The target is an EthD domain-containing protein from leotiomyceta.

Target sequence: MVYKVMVLAGRKDGITHDYFKSRYEQHMHLMAKLAGDAAPLKHTRWYPKHEGPDDKPVFLAGSPDSMFHDVIAEITCESEEAFGAFVQSLNTDEAKAAIAADEAGFWDRKRQSVVVIGNVEVWEGKEN

Starting nanobody, numbered sequentially along the chain: DVQLVESGGGLVQPGGSLRLSCAYSGSSSSIYLADWYRQAPGKERELVAGIFYNITTGADSTNYADSVKGRFTISRDSAKNTVYLQMNSLKPEDTAVYYCNALVETDSGFKGYWGQGTQVTVSS

Predicted structure:
């Protein structure tokens, strides 16, 4: 049974959404190298579209002040045990130090949420 | 043992220029990314500029704090494993200890380094 985790993350003050996106994508290279064979099956990133002079998300509904995330990510592993192995691969002193050094330049840990996804339901519309 | 060595700080008049260097002494590895921070007395440390080799594009990607944009330039010399911060049109508010933070990619993983800090003082 696959195990899914959602990550919500936001940028440090003083950087743009596009810069955060560039660093987050580069961060994936670091994660892959550290994790090796323990890497997840899939890592999906949704980057809310941002525009305008204030570099804010494009809302169809809701308040600009309620959305402070620059990425919504989904991690898929083969099992909860596989996710545990992934996390453990990042838990050596060397890995923790490298991750901290990378994140310090773009990632605001106070805006982070990491949530287990319990169930996924899909409505598929008619053909495109 | 290999280490990260900062240099180039000093005392300079307003409007002057300085070039900071952040050199990694290892020969078999490369700087994956580097960020320059600064900390003025009584203030929190702030990000000034960053650079990384973007493996997706094959080119360096850079970022600057609004307060230094247009005046400071970050660059990297991959052959020398060195990152530079060229600081032009210096102002008294640029006075701070400047720190280089680098992540170095090695064959076996990554290693993070902080420089010792170099003082920049802009004063008449």
């Amino acid at each position: 049974m696959v195990y899914k985790v959602m990550v919500l993350a936001g940028r440090k003050d003083g950087i743009t959404h596009d810069y955060f996106k560039s660093r987050y994508e580069q961060h994936m290279h670091l994660m892959a190298k550290l994790a090796g064979d323990a890497a997840p099956l899939k890592h999906t990133r949704w980057y809310p579209k941002h525009e305008g002079p204030d570099d804010k998300p494009v809302f169809l509904a809701g308040s600009p002040d309620s959305m402070f995330h620059d990425v919504i990510a989904e991690i898929t592993c083969e099992s909860e045990e596989a996710f545990g192995a992934f996390v453990q691969s990042l838990n050596t002193d060397e890995a923790k130090a490298a991750i901290a050094a990378d994140e310090a330049g773009f990632w605001d840990r106070k805006r982070q949420s990491v949530v287990v996804i319990g169930n996924v339901e899909v409505w598929e519309g008619k053909e495109n | 043992d290999v280490q990260l060595v900062e240099s180039g700080g000093g005392l300079v008049q307003p409007g002057g220029s300085l070039r900071l260097s952040c050199a990694y002494s290892g020969s078999s590895s490369s700087i994956y990314l580097a960020d320059w921070y600064r900390q003025a007395p009584g203030k929190e440390r702030e990000l000034v500029a960053g650079i990384f080799y973007n493996i997706t594009t094959g080119a360096d990607s850079t970022n600057y704090a609004d307060s230094v944009k247009g005046r400071f330039t970050i660059s990297r010399d991959s052959a020398k494993n060195t990152v530079y911060l060229q600081m032009n049109s210096l102002k008294p508010e640029d006075t701070a200890v400047y720190y280089c933070n680098a992540l170095v990619e090695t064959d076996s993983g990554f290693k993070g380094y902080w420089g010792q800090g170099t003082q920049v003082t802009v004063s008449s």

All structures and effects described here are predictions, and none comes from a binding measurement.

The first variant is L33Y, in CDR1 of the nanobody, where the leucine packs against target D102. It ranks far lower than the starting design. No reliable binding pose emerges, possibly because the rigid tyrosine ring needs more room than this spot offers.

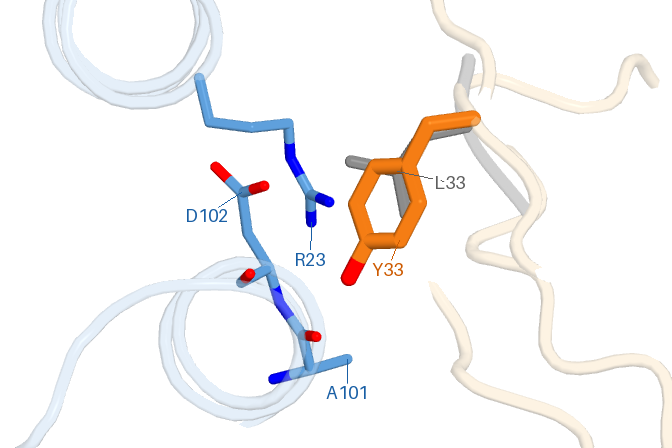
L33Y near target R23, A101 and D102, with the old side chain in gray, the new one in orange and target residues in blue. Dashes in these pictures mark polar contacts in a single prediction; the discussion ignores those that don't recur across predictions.

F52M changes a CDR2 phenylalanine that lies against Y19, S22, R23 and Q26 of a target helix. The calculation strongly disfavors it and cannot settle on a complex. Methionine is also hydrophobic, but its flexible chain is probably a poor substitute for a flat ring spanning that surface.

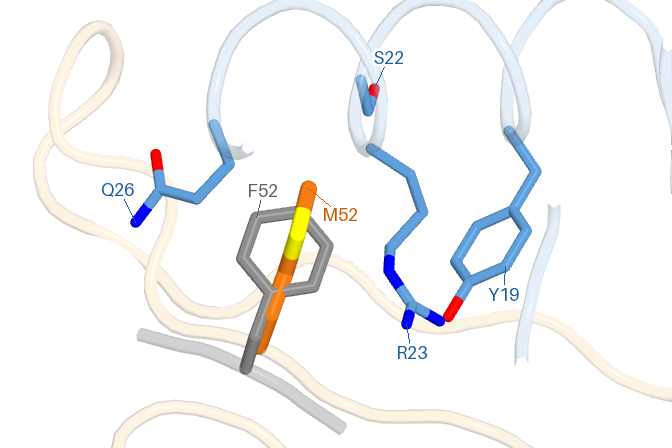
F52M with target Y19, S22, R23 and Q26.

In CDR3, L103R replaces a leucine resting on target L30 and A98. The result is a large predicted loss, with no dependable pose. A long, charged side chain is likely hard to accommodate against these nonpolar residues.

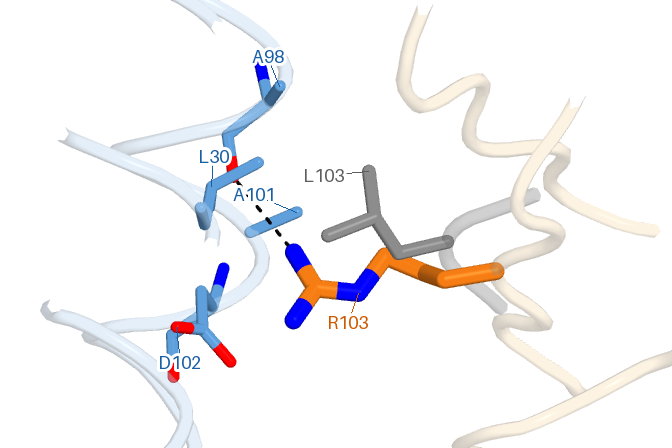
L103R with target L30, A98, A101 and D102.

F52Y adds a hydroxyl to the ring that covers target Y19, S22, R23 and Q26. This variant ranks far below the start. It yields no trustworthy pose to inspect, but the result suggests that the site tolerates little extra at the ring's tip.

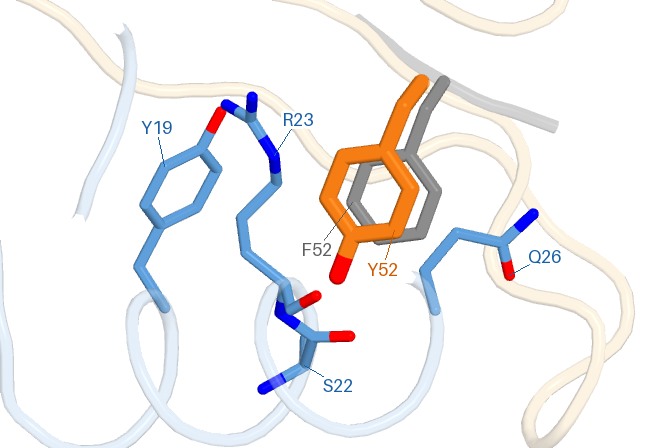
F52Y beside target Y19, S22, R23 and Q26.

G109V puts a side chain on a CDR3 glycine that only grazes target K33. It is predicted to be harmless, though no improvement, and is not kept. The valine finds no steady partner. Binder L103 picks up target A101, while binder Y32 and E105 lose contacts with target H29 and binder T106 loses its backbone hydrogen bond to K33.

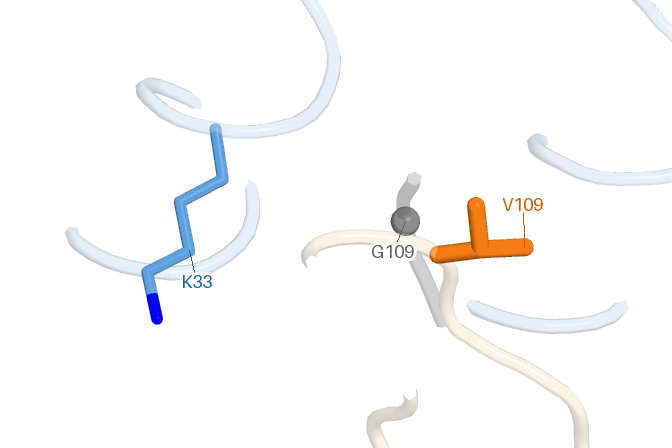
G109V near target K33.

L33V shortens the CDR1 leucine that sits against target D102. It ranks higher and becomes the best design so far. The valine packs on target R23 instead. Binder Y32 trades target H29 for L30, packing on it and hydrogen bonding to its backbone, and binder N63 bonds to the backbone of target G14. The hydrogen bonds from binder E105 to H29 and T106 to K33 disappear. A smaller side chain may let CDR1 settle more comfortably against the helix.

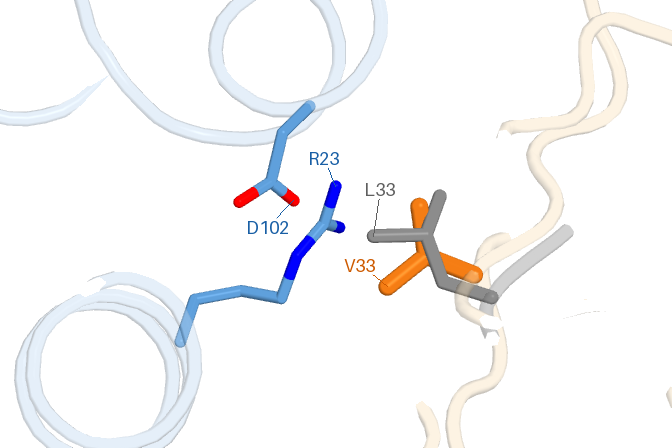
L33V with target R23 and D102.

On that background, V33W swaps the valine touching target R23 for tryptophan. This is predicted to be very harmful, and no convincing complex forms. With tyrosine also disfavored and valine preferred to leucine, limited space is the simplest explanation.

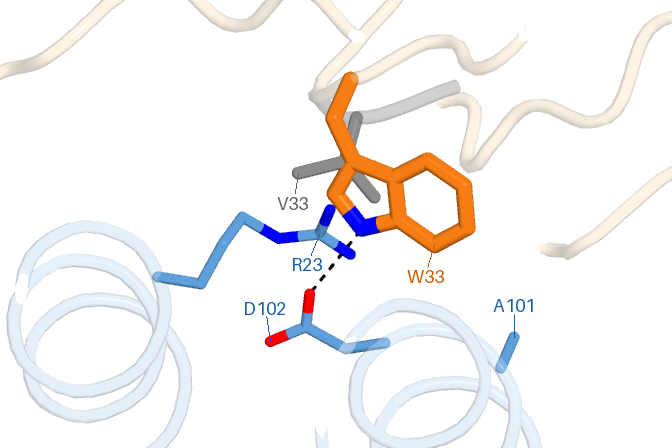
V33W with target R23, A101 and D102.

N54Y alters a CDR2 asparagine that brushes target S22 and Q26. The variant ranks lower than the L33V design. The tyrosine does pack on target S22 and E25, so the contacts do not explain the drop.

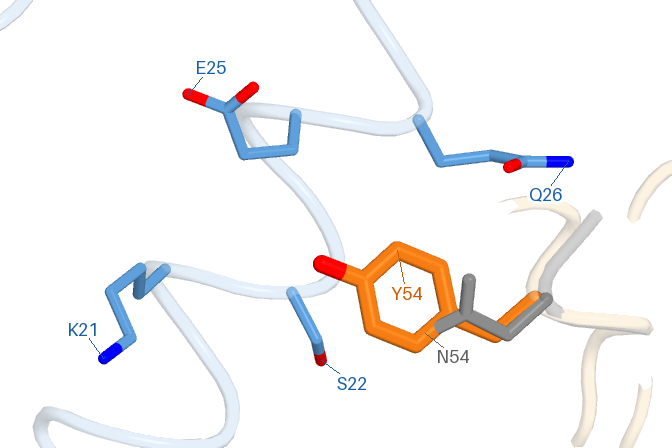
N54Y with target K21, S22, E25 and Q26.

G112A adds a methyl group to a CDR3 glycine in marginal contact with target A101. The calculation favors it, making L33V/G112A the best design so far. The alanine packs on target A97, binder L47 rests on target G105, and the backbone of binder F110 hydrogen bonds to target E94. The methyl probably fills a small nonpolar gap, and replacing glycine may also steady the loop.

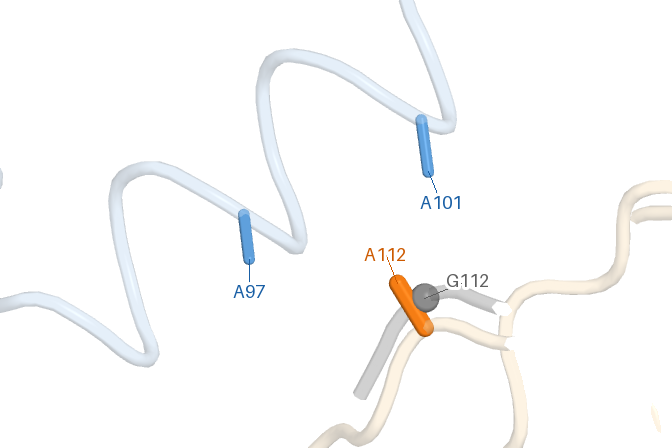
G112A with target A97 and A101.

Next, N54L puts leucine in place of the asparagine at the fringe of target S22 and Q26. It brings a large predicted loss against the double mutant. Leucine makes no closer contact, and two backbone hydrogen bonds vanish: binder I55 to target Q26 and binder F110 to target E94. Since tyrosine is disfavored too, asparagine may matter for the shape of CDR2, as it often does in turns.

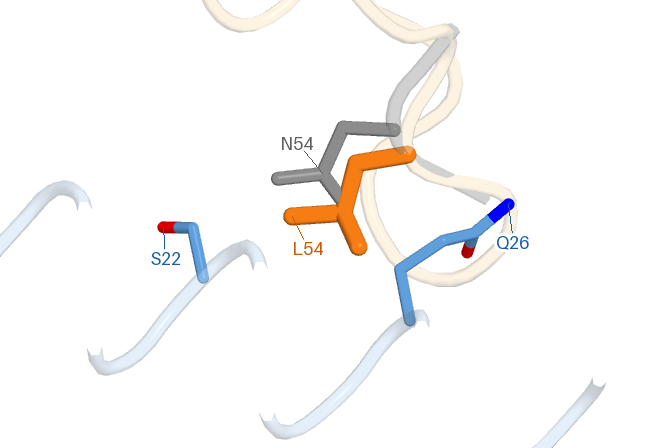
N54L with target S22 and Q26.

F52Y is now tried in L33V/G112A, where the phenylalanine still spans target Y19, S22, R23 and Q26. It ranks much lower. The tyrosine keeps that packing and adds hydrogen bonds to target S22, including its backbone, but binder V33 loses target R23. Making room for the hydroxyl may displace neighboring residues, so a new hydrogen bond need not mean a better design.

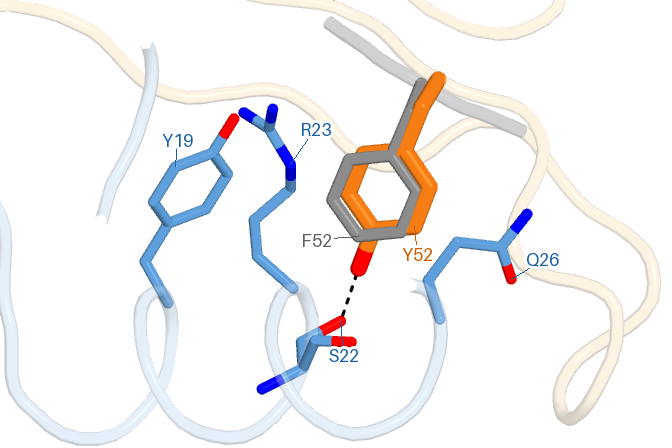
F52Y in the double mutant, with target Y19, S22, R23 and Q26.

F52Q exchanges the same ring, on the same stretch of target helix, for an amide. This is a predicted loss. Glutamine packs on target R23 and Q26 but gives up Y19 and S22. Binder N54 gains a hydrogen bond to target S22 and binder K111 a salt bridge to target E94, while binder I55 lets go of Q26 and F110 loses its bond to E94. The site seems to prefer the exact shape of phenylalanine, though it is unclear why glutamine costs less than tyrosine.

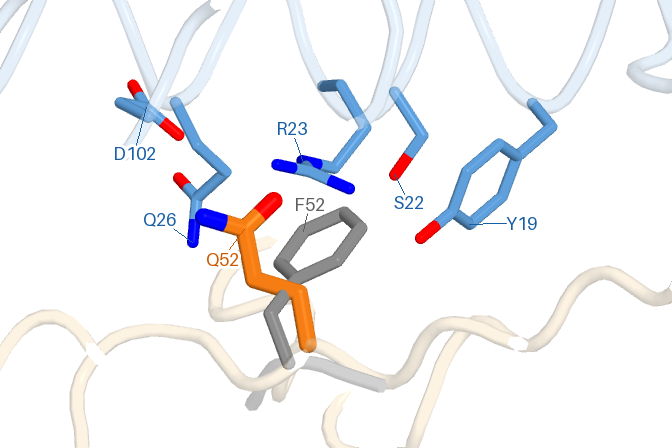
F52Q with target Y19, S22, R23, Q26 and D102.

L103N replaces the CDR3 leucine, which at this stage packs on target L30, A98 and D102. The calculation disfavors it heavily. Asparagine touches A98 and hydrogen bonds to its backbone, but loses L30 and D102. Binder T106 regains its bond to target K33, while the binder's V33 separates from target R23 and its F110 from target E94. As with arginine, polarity looks ill suited to this largely nonpolar patch.

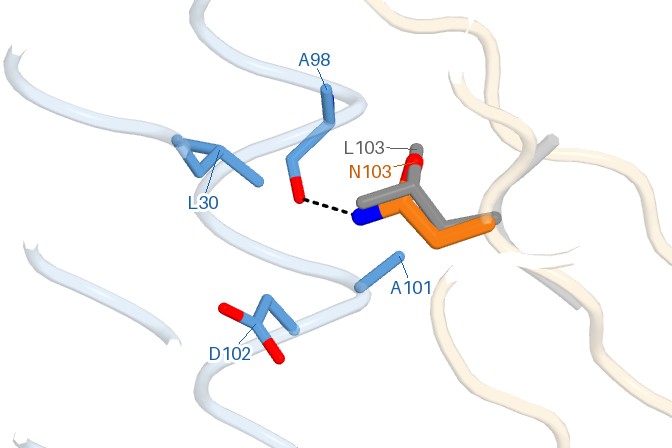
L103N with target L30, A98, A101 and D102.

E105A removes the CDR3 glutamate that forms a salt bridge with target K33. It ranks below the best design so far. Alanine holds no lasting contact, binder I55 stops packing on target Q26, and binder F110 loses its bond to target E94. The charge pair probably helps anchor CDR3.

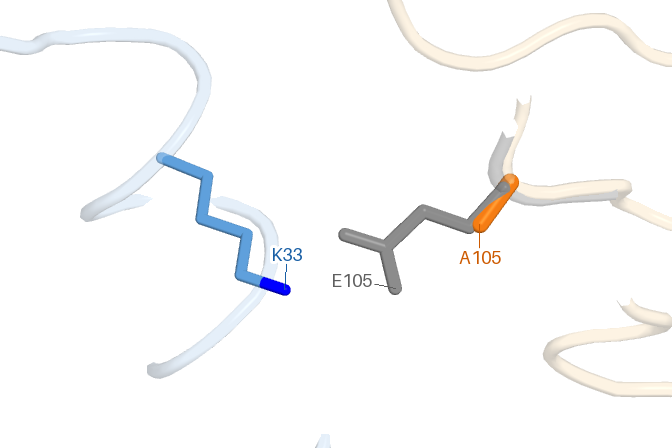
E105A near target K33.

G50S introduces a small side chain at a CDR2 glycine just within reach of target Y19. It is predicted to be harmful. Serine only skims target Y19 and R23, while binder V33 loses its packing on R23 and binder F110 its bond to target E94. Even this addition may crowd the area around R23.

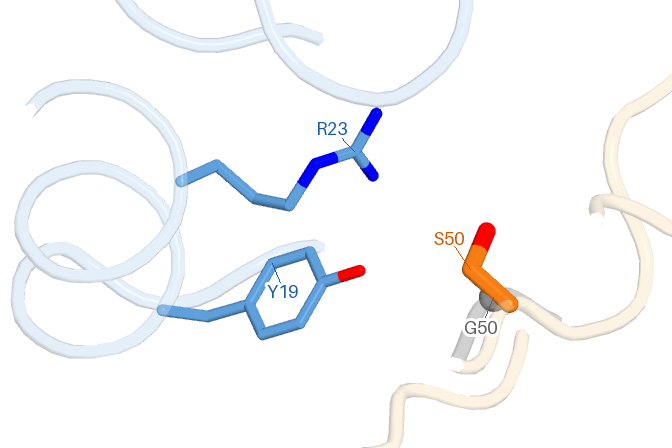
G50S with target Y19 and R23.

G50K places lysine at that same glycine beside target Y19. The variant ranks far lower and has no credible pose. This fits a cramped site, and a positive charge near target R23 could add repulsion.

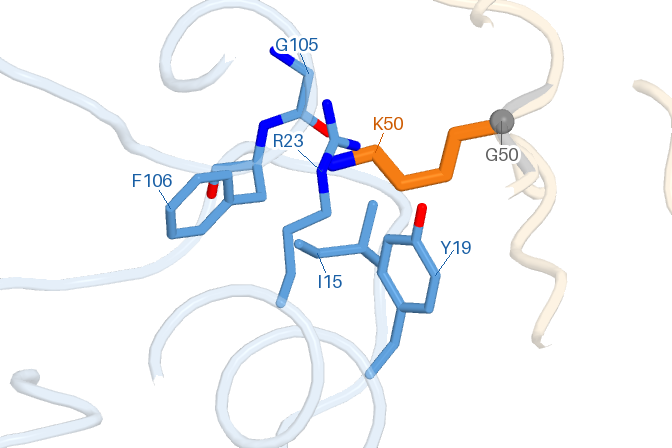
G50K laid onto the earlier design's pose, with target I15, Y19, R23, G105 and F106.

L103V shortens the leucine that contacts target L30, A98 and D102. It is a predicted gain over L33V/G112A and is kept. Valine packs on target A101 and D102, leaving L30 and A98. Binder F110 adds packing on target L34, binder K111 packs on target E94, and binder T106 recovers its backbone bond to target K33. Binder I55 loses its packing on target Q26, and F110 its bond to E94. Valine stays nonpolar, and its compactness may let the rest of CDR3 lie closer to the target.

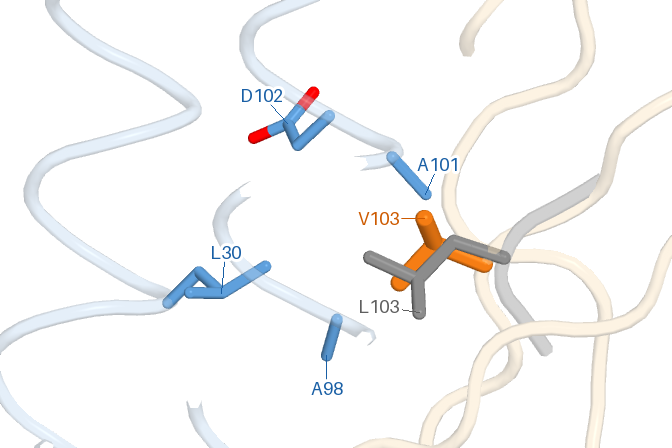
L103V with target L30, A98, A101 and D102.

The best design overall is L33V/L103V/G112A, which ranks far higher than the start and has a confidently predicted interface.

Final sequence: DVQLVESGGGLVQPGGSLRLSCAYSGSSSSIYVADWYRQAPGKERELVAGIFYNITTGADSTNYADSVKGRFTISRDSAKNTVYLQMNSLKPEDTAVYYCNAVVETDSGFKAYWGQGTQVTVSS

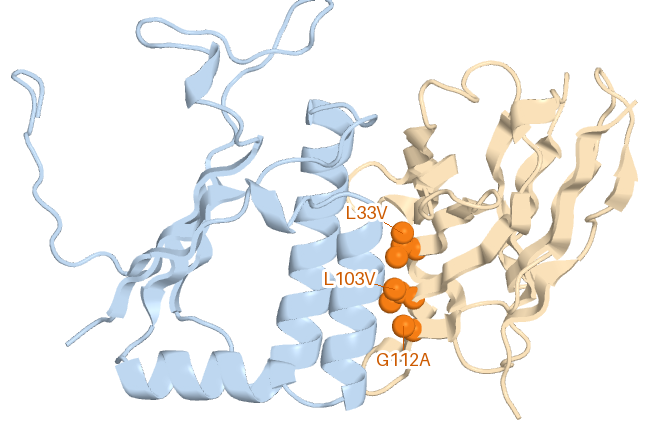
The final complex, with the target in pale blue, the binder in pale orange and the side chains changed from the start as orange spheres.

Against this target, the predictions favor a close fit to its helices with compact nonpolar side chains. Binder position 52 needs phenylalanine across target Y19, S22, R23 and Q26. Valine suits position 33 against target R23 and position 103 against target A101 and D102, and alanine suits position 112 against target A97. Keep glutamate at 105 for target K33, along with glycine at 50 and asparagine at 54, which make little contact but fare worse when replaced.

Other modelled contacts are never tested by mutation. Binder D35 and K111 form salt bridges with target R23 and E94, and binder Y32 and F110 cover target L30, with F110 also reaching K33 and L34. Framework residues Y37, L47 and N63 hold the target around A104, G105, I15 and Y19.

The calculation argues against aromatic bulk at binder position 33, polar or charged residues at 103, added side chains at 50, large hydrophobes at 54, and even a close analogue of phenylalanine at 52.